Designing a nanobody against a Pelotomaculum lipoprotein

The target was a periplasmic or secreted lipoprotein from Pelotomaculum, or possibly one domain of it.

Target sequence: MGVTFTFEDIREICRRLGLSVRKSRNNYVLEGTDSEGNFLRVSVHWKADGRNLAKGTVSQIAKDLGFKDVADMRGFLQNKKRKR

The site lay mainly on its β-strands and adjoining loops, and the binder was a 124-residue nanobody.

Starting nanobody: QVQLVESGGGSVQAGGSLRLSCAASGSTSSITVMAWFRQAPGKGREGVAVINGGTVYADAVKGRFTISQDNAKNTLYLQMNSLKPEDTAMYYCAALVNGDAAQPIWRISSFDYWGQGTQVTVSS

All structures and changes in binding came from computation, not experiment. Residues are numbered sequentially along each chain, without an antibody numbering scheme.

At the start, the nanobody gathered Ala35 (CDR1), Phe37 (framework), Val50 (CDR2) and Trp106 (CDR3) around target Phe39. Main-chain hydrogen bonds joined its Gly47, Trp106 and Pro104 to target Gly37, Phe39 and Arg41, respectively. Each mutant carried three swaps in the nanobody and was compared with the parent sequence, the best design up to that point.

Mutant 1. W106V, R107G and I108W rewrote a stretch of CDR3. Trp106 had packed against target Phe39 and Arg41, while Arg107 rested on target Asn38 and the Ile108 backbone hydrogen-bonded to it. The mutant was expected to be a much weaker binder. No reliable pose emerged, perhaps because so much of the loop's contact surface changed at once.

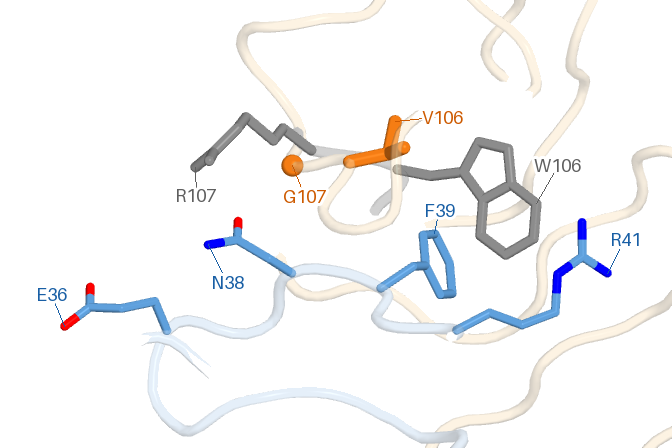
W106V and R107G near target Asn38, Phe39 and Arg41, with old side chains gray, new ones orange and target residues blue. In every panel, a dashed line is a polar contact in that particular model; the text goes by what most predictions agree on, which may be fewer bonds.

Mutant 2. N52K replaced a CDR2 residue that grazed target Arg41, and R107Q and I108L altered the pair at target Asn38. A far weaker binder was predicted, and its placement was uncertain. Lysine may have been repelled by the target arginine, though the CDR3 swaps could equally have been responsible.

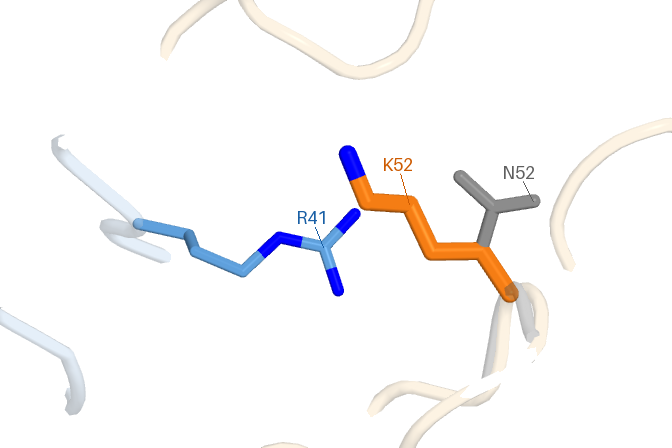
N52K beside target Arg41, with the mutant laid onto the parent's pose.

Mutant 3. A35V enlarged a side chain against target Phe39, P104S replaced the proline bonded to target Arg41, and I108L changed the residue bonded to target Asn38. This was expected to be a weaker binder. Val35 and Ser104 kept the old contacts, but Leu108 lost its hydrogen bond and Trp106 no longer packed on target Arg41. CDR3 had probably loosened.

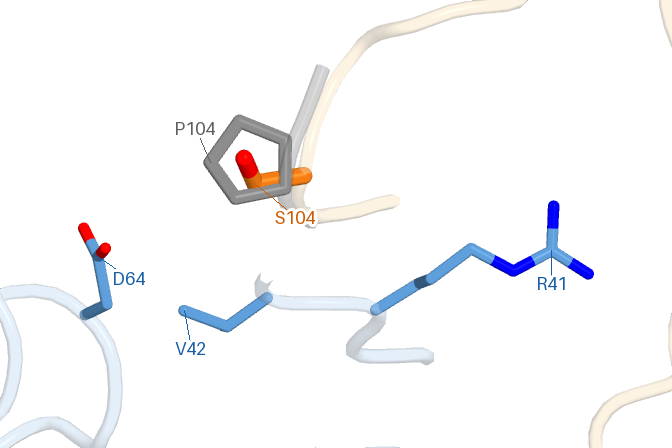
P104S with target Arg41, Val42 and Asp64.

Mutant 4. A35M and W106M put methionine at two positions touching target Phe39, while A58G trimmed a CDR2 residue that brushed target Thr33. The prediction was for a much weaker binder, with no dependable pose. Flexible methionines may have been poor substitutes for a compact alanine and a flat aromatic ring.

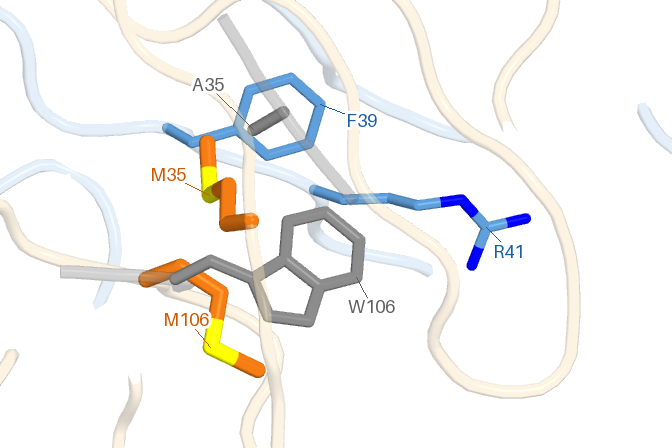
W106M and A35M with target Phe39 and Arg41.

Mutant 5. V50W and R107W introduced tryptophans where the old residues had packed on target Phe39 and Asn38, respectively. G54D added an acid where glycine had skimmed target Arg41. This mutant was expected to be a far weaker binder. It could not be placed with confidence, so crowding by the large rings remained only a possible cause.

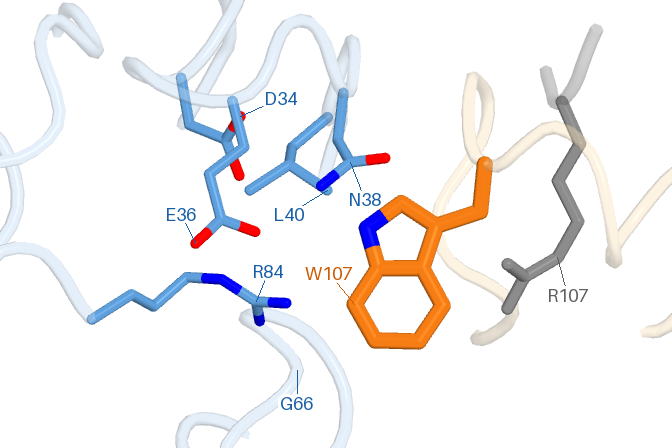
R107W among target Asp34, Glu36, Asn38 and Leu40.

Mutant 6. G54D, near target Arg41, was combined with V56A and I105T. Val56 had lain across target Glu31, Gly32 and Arg41, and Ile105 against target Leu40. A weaker binder was expected. Asp54 formed a salt bridge with target Arg41 and Lys62 gained a hydrogen bond to target Ser20, but Ala56 and Thr105 made only glancing contact. The polar gains apparently did not repay the lost packing.

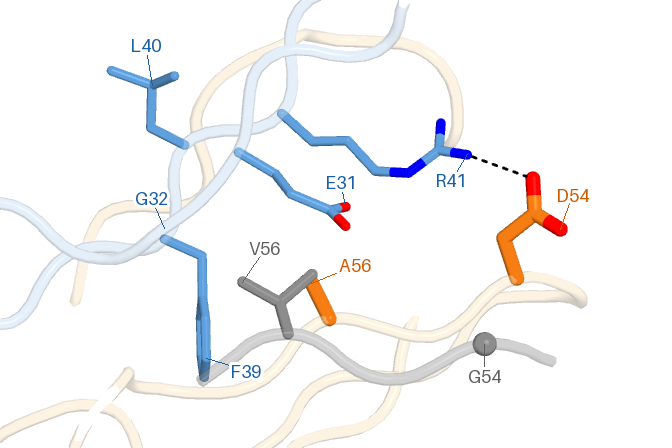
V56A and G54D with target Glu31, Gly32 and Arg41.

Mutant 7. A35P changed the alanine against target Phe39, V56I enlarged the valine on target Glu31, Gly32 and Arg41, and A58M extended the residue brushing target Thr33. The mutant was expected to be a stronger binder and became the parent sequence. Pro35 and Ile56 preserved the earlier contacts, Met58 packed on target Thr33, and Ile108 now also rested on target Gly37. Modest additions of nonpolar surface plausibly tightened the fit, though no swap could be credited alone.

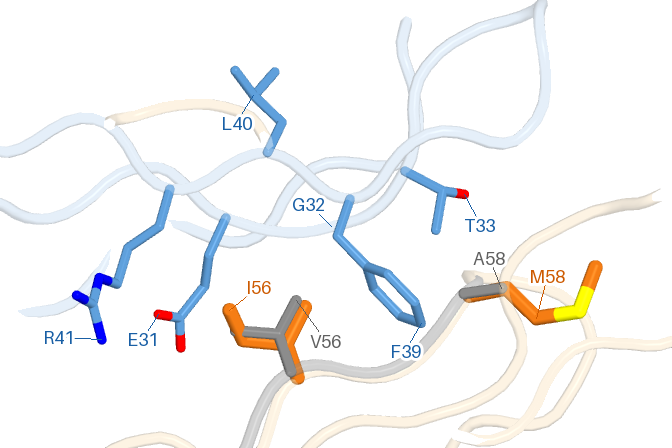
V56I and A58M with target Glu31, Gly32, Thr33 and Arg41.

Mutant 8. V50F, N52D and D59F all fell in CDR2. Val50 had packed on target Phe39 and Asp59 on target Gly18, while the Asn52 backbone in this parent hydrogen-bonded to target Arg41. A stronger binder was predicted, and all three swaps were carried forward. Asp52 formed a salt bridge with target Arg41, and the new phenylalanines kept their predecessors' partners. Ile56 also reached target Phe39, although Lys62 lost a hydrogen bond to the backbone of target Gly18. Charge pairing beside aromatic packing was a likely explanation.

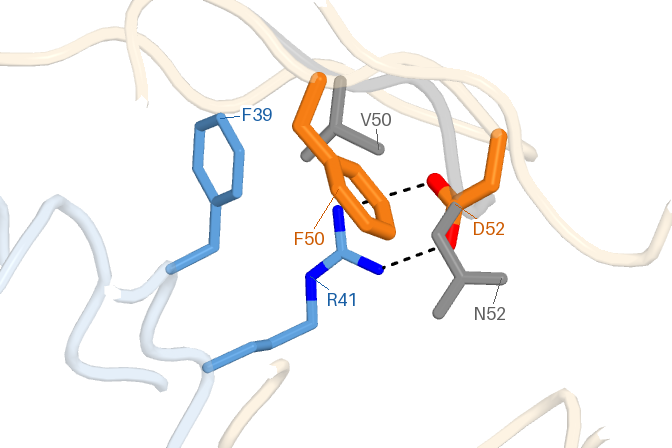
V50F and N52D with target Phe39 and Arg41.

Mutant 9. T55V changed a residue lightly touching target Glu31 and Arg41, M58A shortened the one on target Thr33, and R107K replaced the one on target Asn38. The mutant was expected to be about as strong a binder as the parent sequence, which was retained. Val55 stayed peripheral, Lys107 kept the packing, and Ala58 largely let go of target Thr33. Unless effects cancelled, Met58 contributed little and lysine could stand in for Arg107.

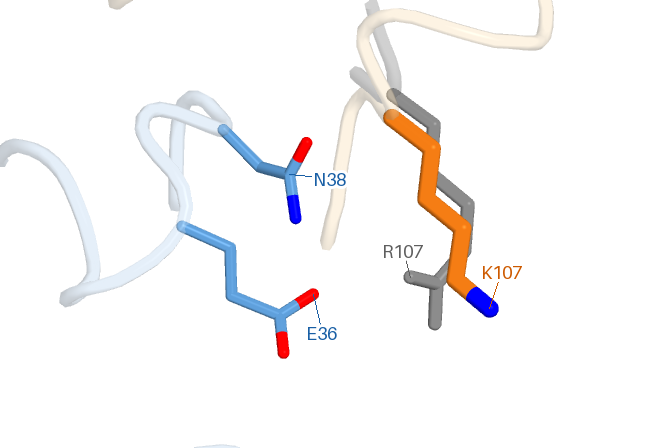
R107K with target Glu36 and Asn38.

Mutant 10. I56R put a charge where isoleucine had covered target Glu31, Gly32, Phe39 and Arg41. Y57I replaced a ring grazing target Gly32, and I108T altered the residue at target Gly37 and Asn38. The result was expected to be a much weaker binder. No trustworthy pose was found; arginine may have been too long for this patch and too close to target Arg41.

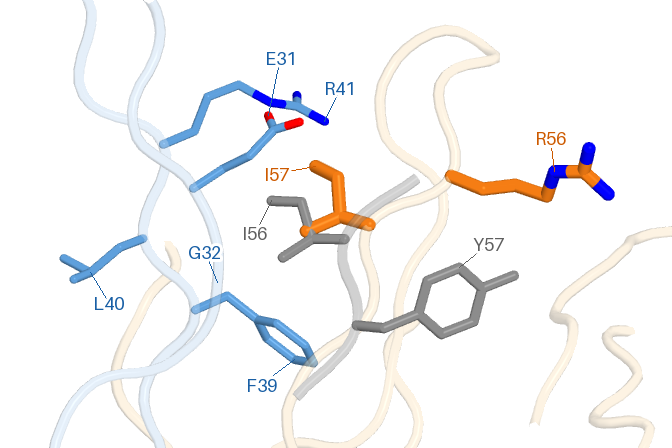
I56R and Y57I near target Glu31, Gly32 and Arg41, with the mutant laid onto the parent's pose.

Mutant 11. D52E lengthened the acid paired with target Arg41, I56W enlarged the residue spanning target Glu31, Gly32, Phe39 and Arg41, and I105M changed the one against target Asn38 and Leu40. Again a far weaker binder was predicted, without a settled pose. Charge and nonpolar character were broadly conserved, which pointed tentatively to size and shape.

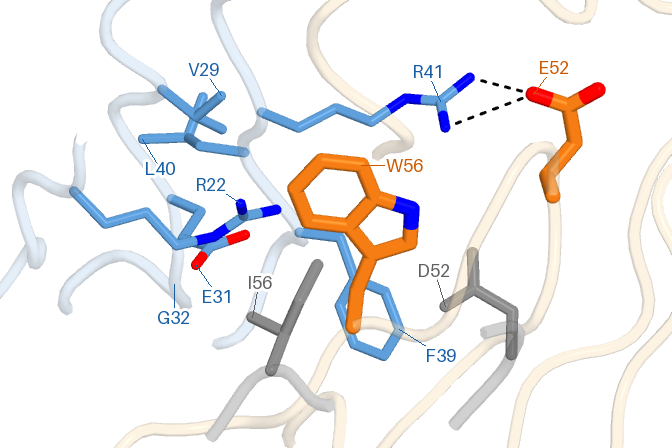
I56W and D52E with target Glu31, Gly32, Phe39 and Arg41.

Mutant 12. D52N neutralized the partner of target Arg41, I56A cut back the side chain covering target Glu31, Gly32, Phe39 and Arg41, and Q103R changed a residue just touching that arginine. A much weaker binder was expected. The salt bridge gave way to a backbone hydrogen bond, Ala56 and Arg103 made only faint contact, and Ile108 left target Gly37. Phe50 gained packing on target Arg41, seemingly too little to compensate.

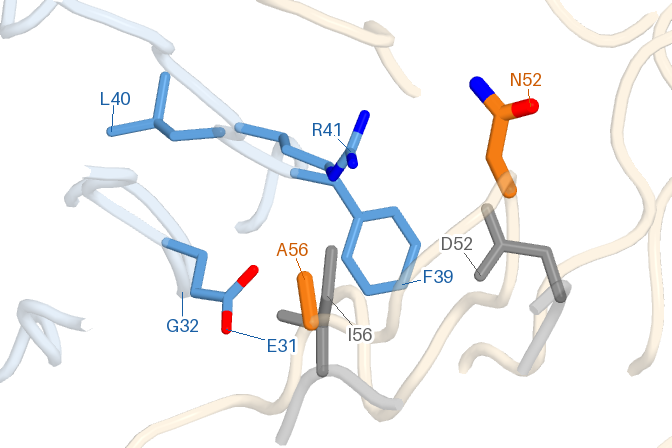
I56A and D52N with target Glu31, Gly32, Phe39 and Arg41.

Mutant 13. G54R, Y57F and R107I replaced residues that had grazed target Arg41, grazed target Gly32 and packed on target Asn38, respectively. This was expected to be a far weaker binder. Arg54 made a backbone hydrogen bond to target Arg41 but pressed against the like charge of target Arg22. Phe57 stayed marginal, and Ile107 hardly reached target Asn38. Repulsion and lost packing probably both contributed.

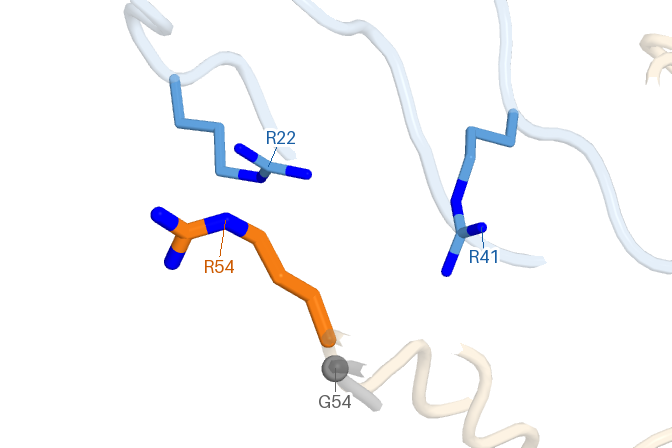
G54R with target Arg22 and Arg41.

Mutant 14. T55I and Y57I changed residues lightly touching target Glu31 and Arg41, and target Gly32, respectively. P104A replaced the proline bonded to target Arg41. The prediction was for a much weaker binder. Ile55 had no steady contact, yet Ile57 packed on target Arg41, and Ala104 kept its bond while gaining target Asp64. These contacts did not explain the loss; the old residues may have supported the loops' shapes.

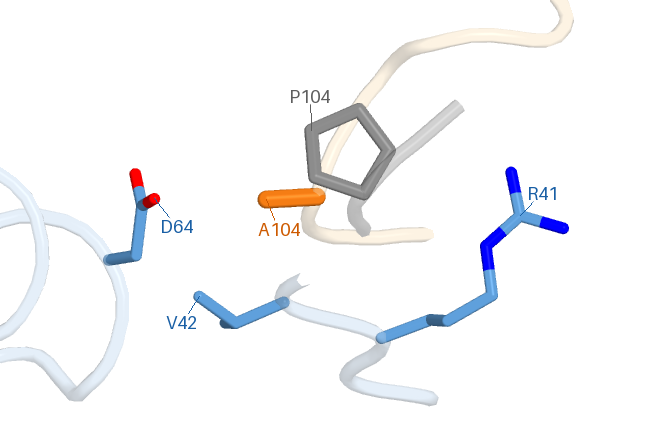
P104A with target Arg41, Val42 and Asp64.

Mutant 15. I56A shrank the residue across target Glu31, Gly32, Phe39 and Arg41, F59D restored the acid at target Gly18, and W106L removed a ring from target Phe39. The mutant was expected to be a much weaker binder. Leu106 kept the main-chain bond but lost the packing, Ala56 made little contact, and Asp59 still touched target Gly18. Phe50 and Asp52 added contacts with target Arg41, and Lys62 with target Gly18, but uncovering target Phe39 probably cost more.

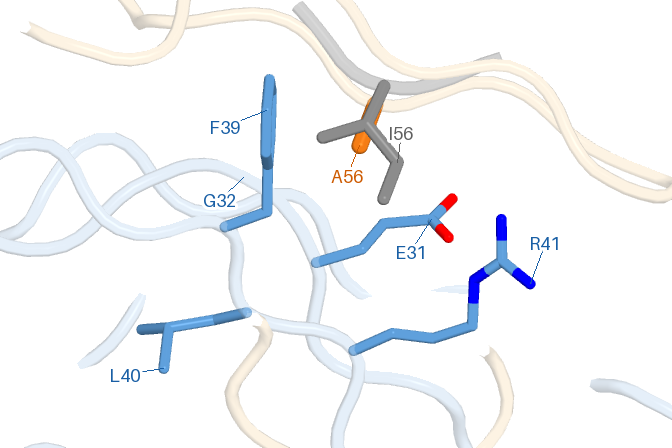
I56A with target Glu31, Gly32, Phe39 and Arg41.

Mutant 16. T55K and Y57T altered the marginal CDR2 residues near target Glu31, Gly32 and Arg41, while I108T changed the residue at target Gly37 and Asn38. A far weaker binder was predicted, and its pose was unreliable. As in mutant 10, Tyr57 and Ile108 were replaced together, so either might have mattered, as might the added positive charge.

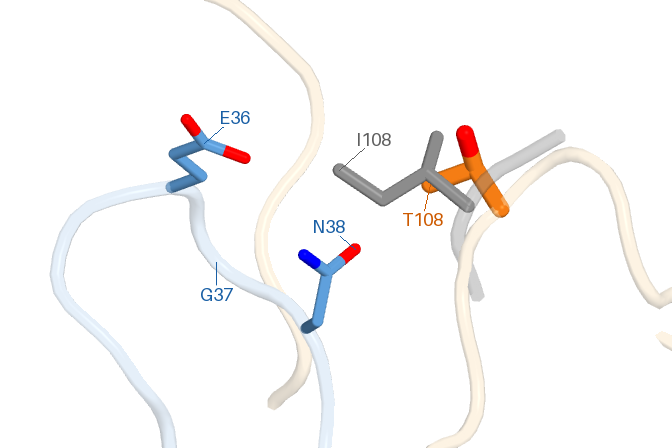
I108T with target Glu36, Gly37 and Asn38.

Mutant 17. P35K and W106F changed two residues on target Phe39, and I105D replaced the isoleucine against target Asn38 and Leu40. This mutant was expected to be a much weaker binder. It had no convincing pose, possibly because charged groups are costly to bury against nonpolar side chains.

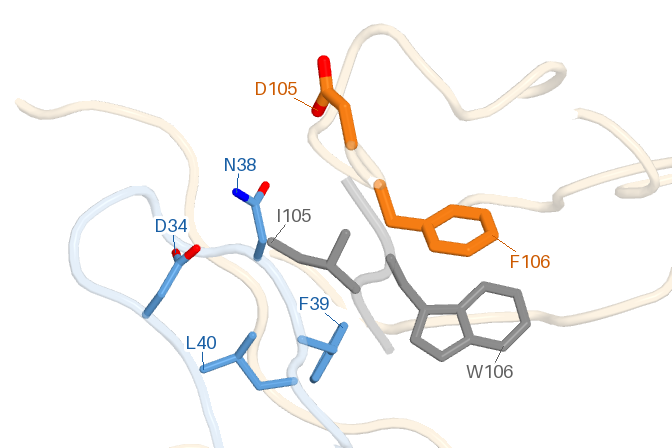
W106F and I105D near target Asn38, Phe39 and Leu40, with the mutant laid onto the parent's pose.

Mutant 18. G54N replaced the glycine skimming target Arg41, V97P changed a CDR3 residue with no steady target contact, and I105T altered the one on target Asn38 and Leu40. The mutant was expected to be a stronger binder, and its swaps were kept. Asn54 packed on target Arg22, Thr105 held target Asn38 but not Leu40, and Trp106 regained target Arg41. Neutral asparagine may have reached the target arginine without repulsion, and Pro97, still without steady contact, may have stiffened CDR3. I105T had also appeared in mutant 6, so its own effect remained unclear.

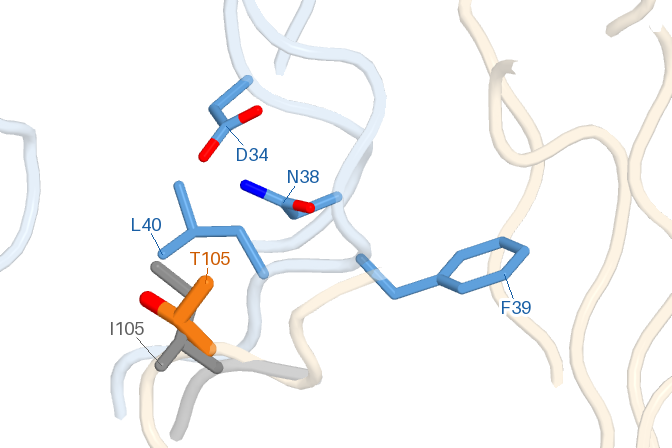
I105T with target Asp34, Asn38, Phe39 and Leu40.

Mutant 18 was the best design overall, combining its own swaps with those of mutants 7 and 8. It had a confidently modelled interface and was expected to be a far stronger binder than the starting nanobody.

Final nanobody: QVQLVESGGGSVQAGGSLRLSCAASGSTSSITVMPWFRQAPGKGREGVAFIDGNTIYMFAVKGRFTISQDNAKNTLYLQMNSLKPEDTAMYYCAALPNGDAAQPTWRISSFDYWGQGTQVTVSS

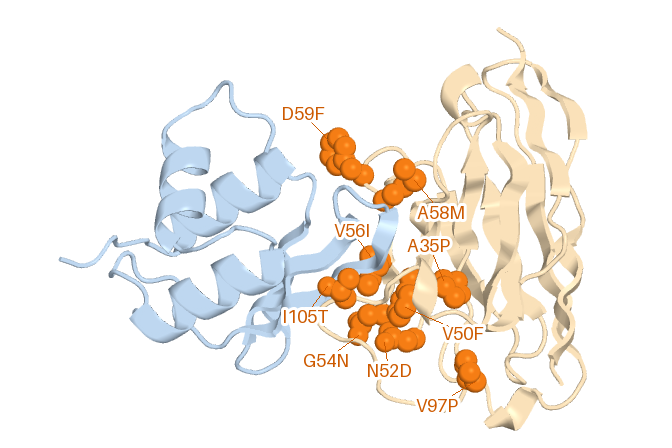
The final complex, with the target pale blue, the nanobody pale orange and side chains that differ from the start as orange spheres.

Although no swap was tested alone, the predictions favored a nonpolar, largely aromatic enclosure for target Phe39, made from nanobody Pro35, Phe37, Phe50, Ile56 and Trp106. Position 56 seemed to need a medium, branched side chain, since mutants with alanine, arginine or tryptophan there all fared worse. Beside target Arg41 and Arg22, the favored combination was a short acid at nanobody position 52 and a neutral amide at 54.

The predictions also favored keeping the hydrogen bonds from the backbones of nanobody Gly47, Pro104, Trp106 and Ile108 to the target strand running from Gly37 to Arg41. Position 107 appeared to suit a long basic residue against target Asn38, while 105 accepted threonine and 58 seemed tolerant. Changes to avoid were positive charge facing the target arginines, charged groups buried near target Phe39 and Leu40, and replacement of nanobody Tyr57, Pro104, Trp106 or Ile108, each of which occurred only in mutants expected to be weaker binders.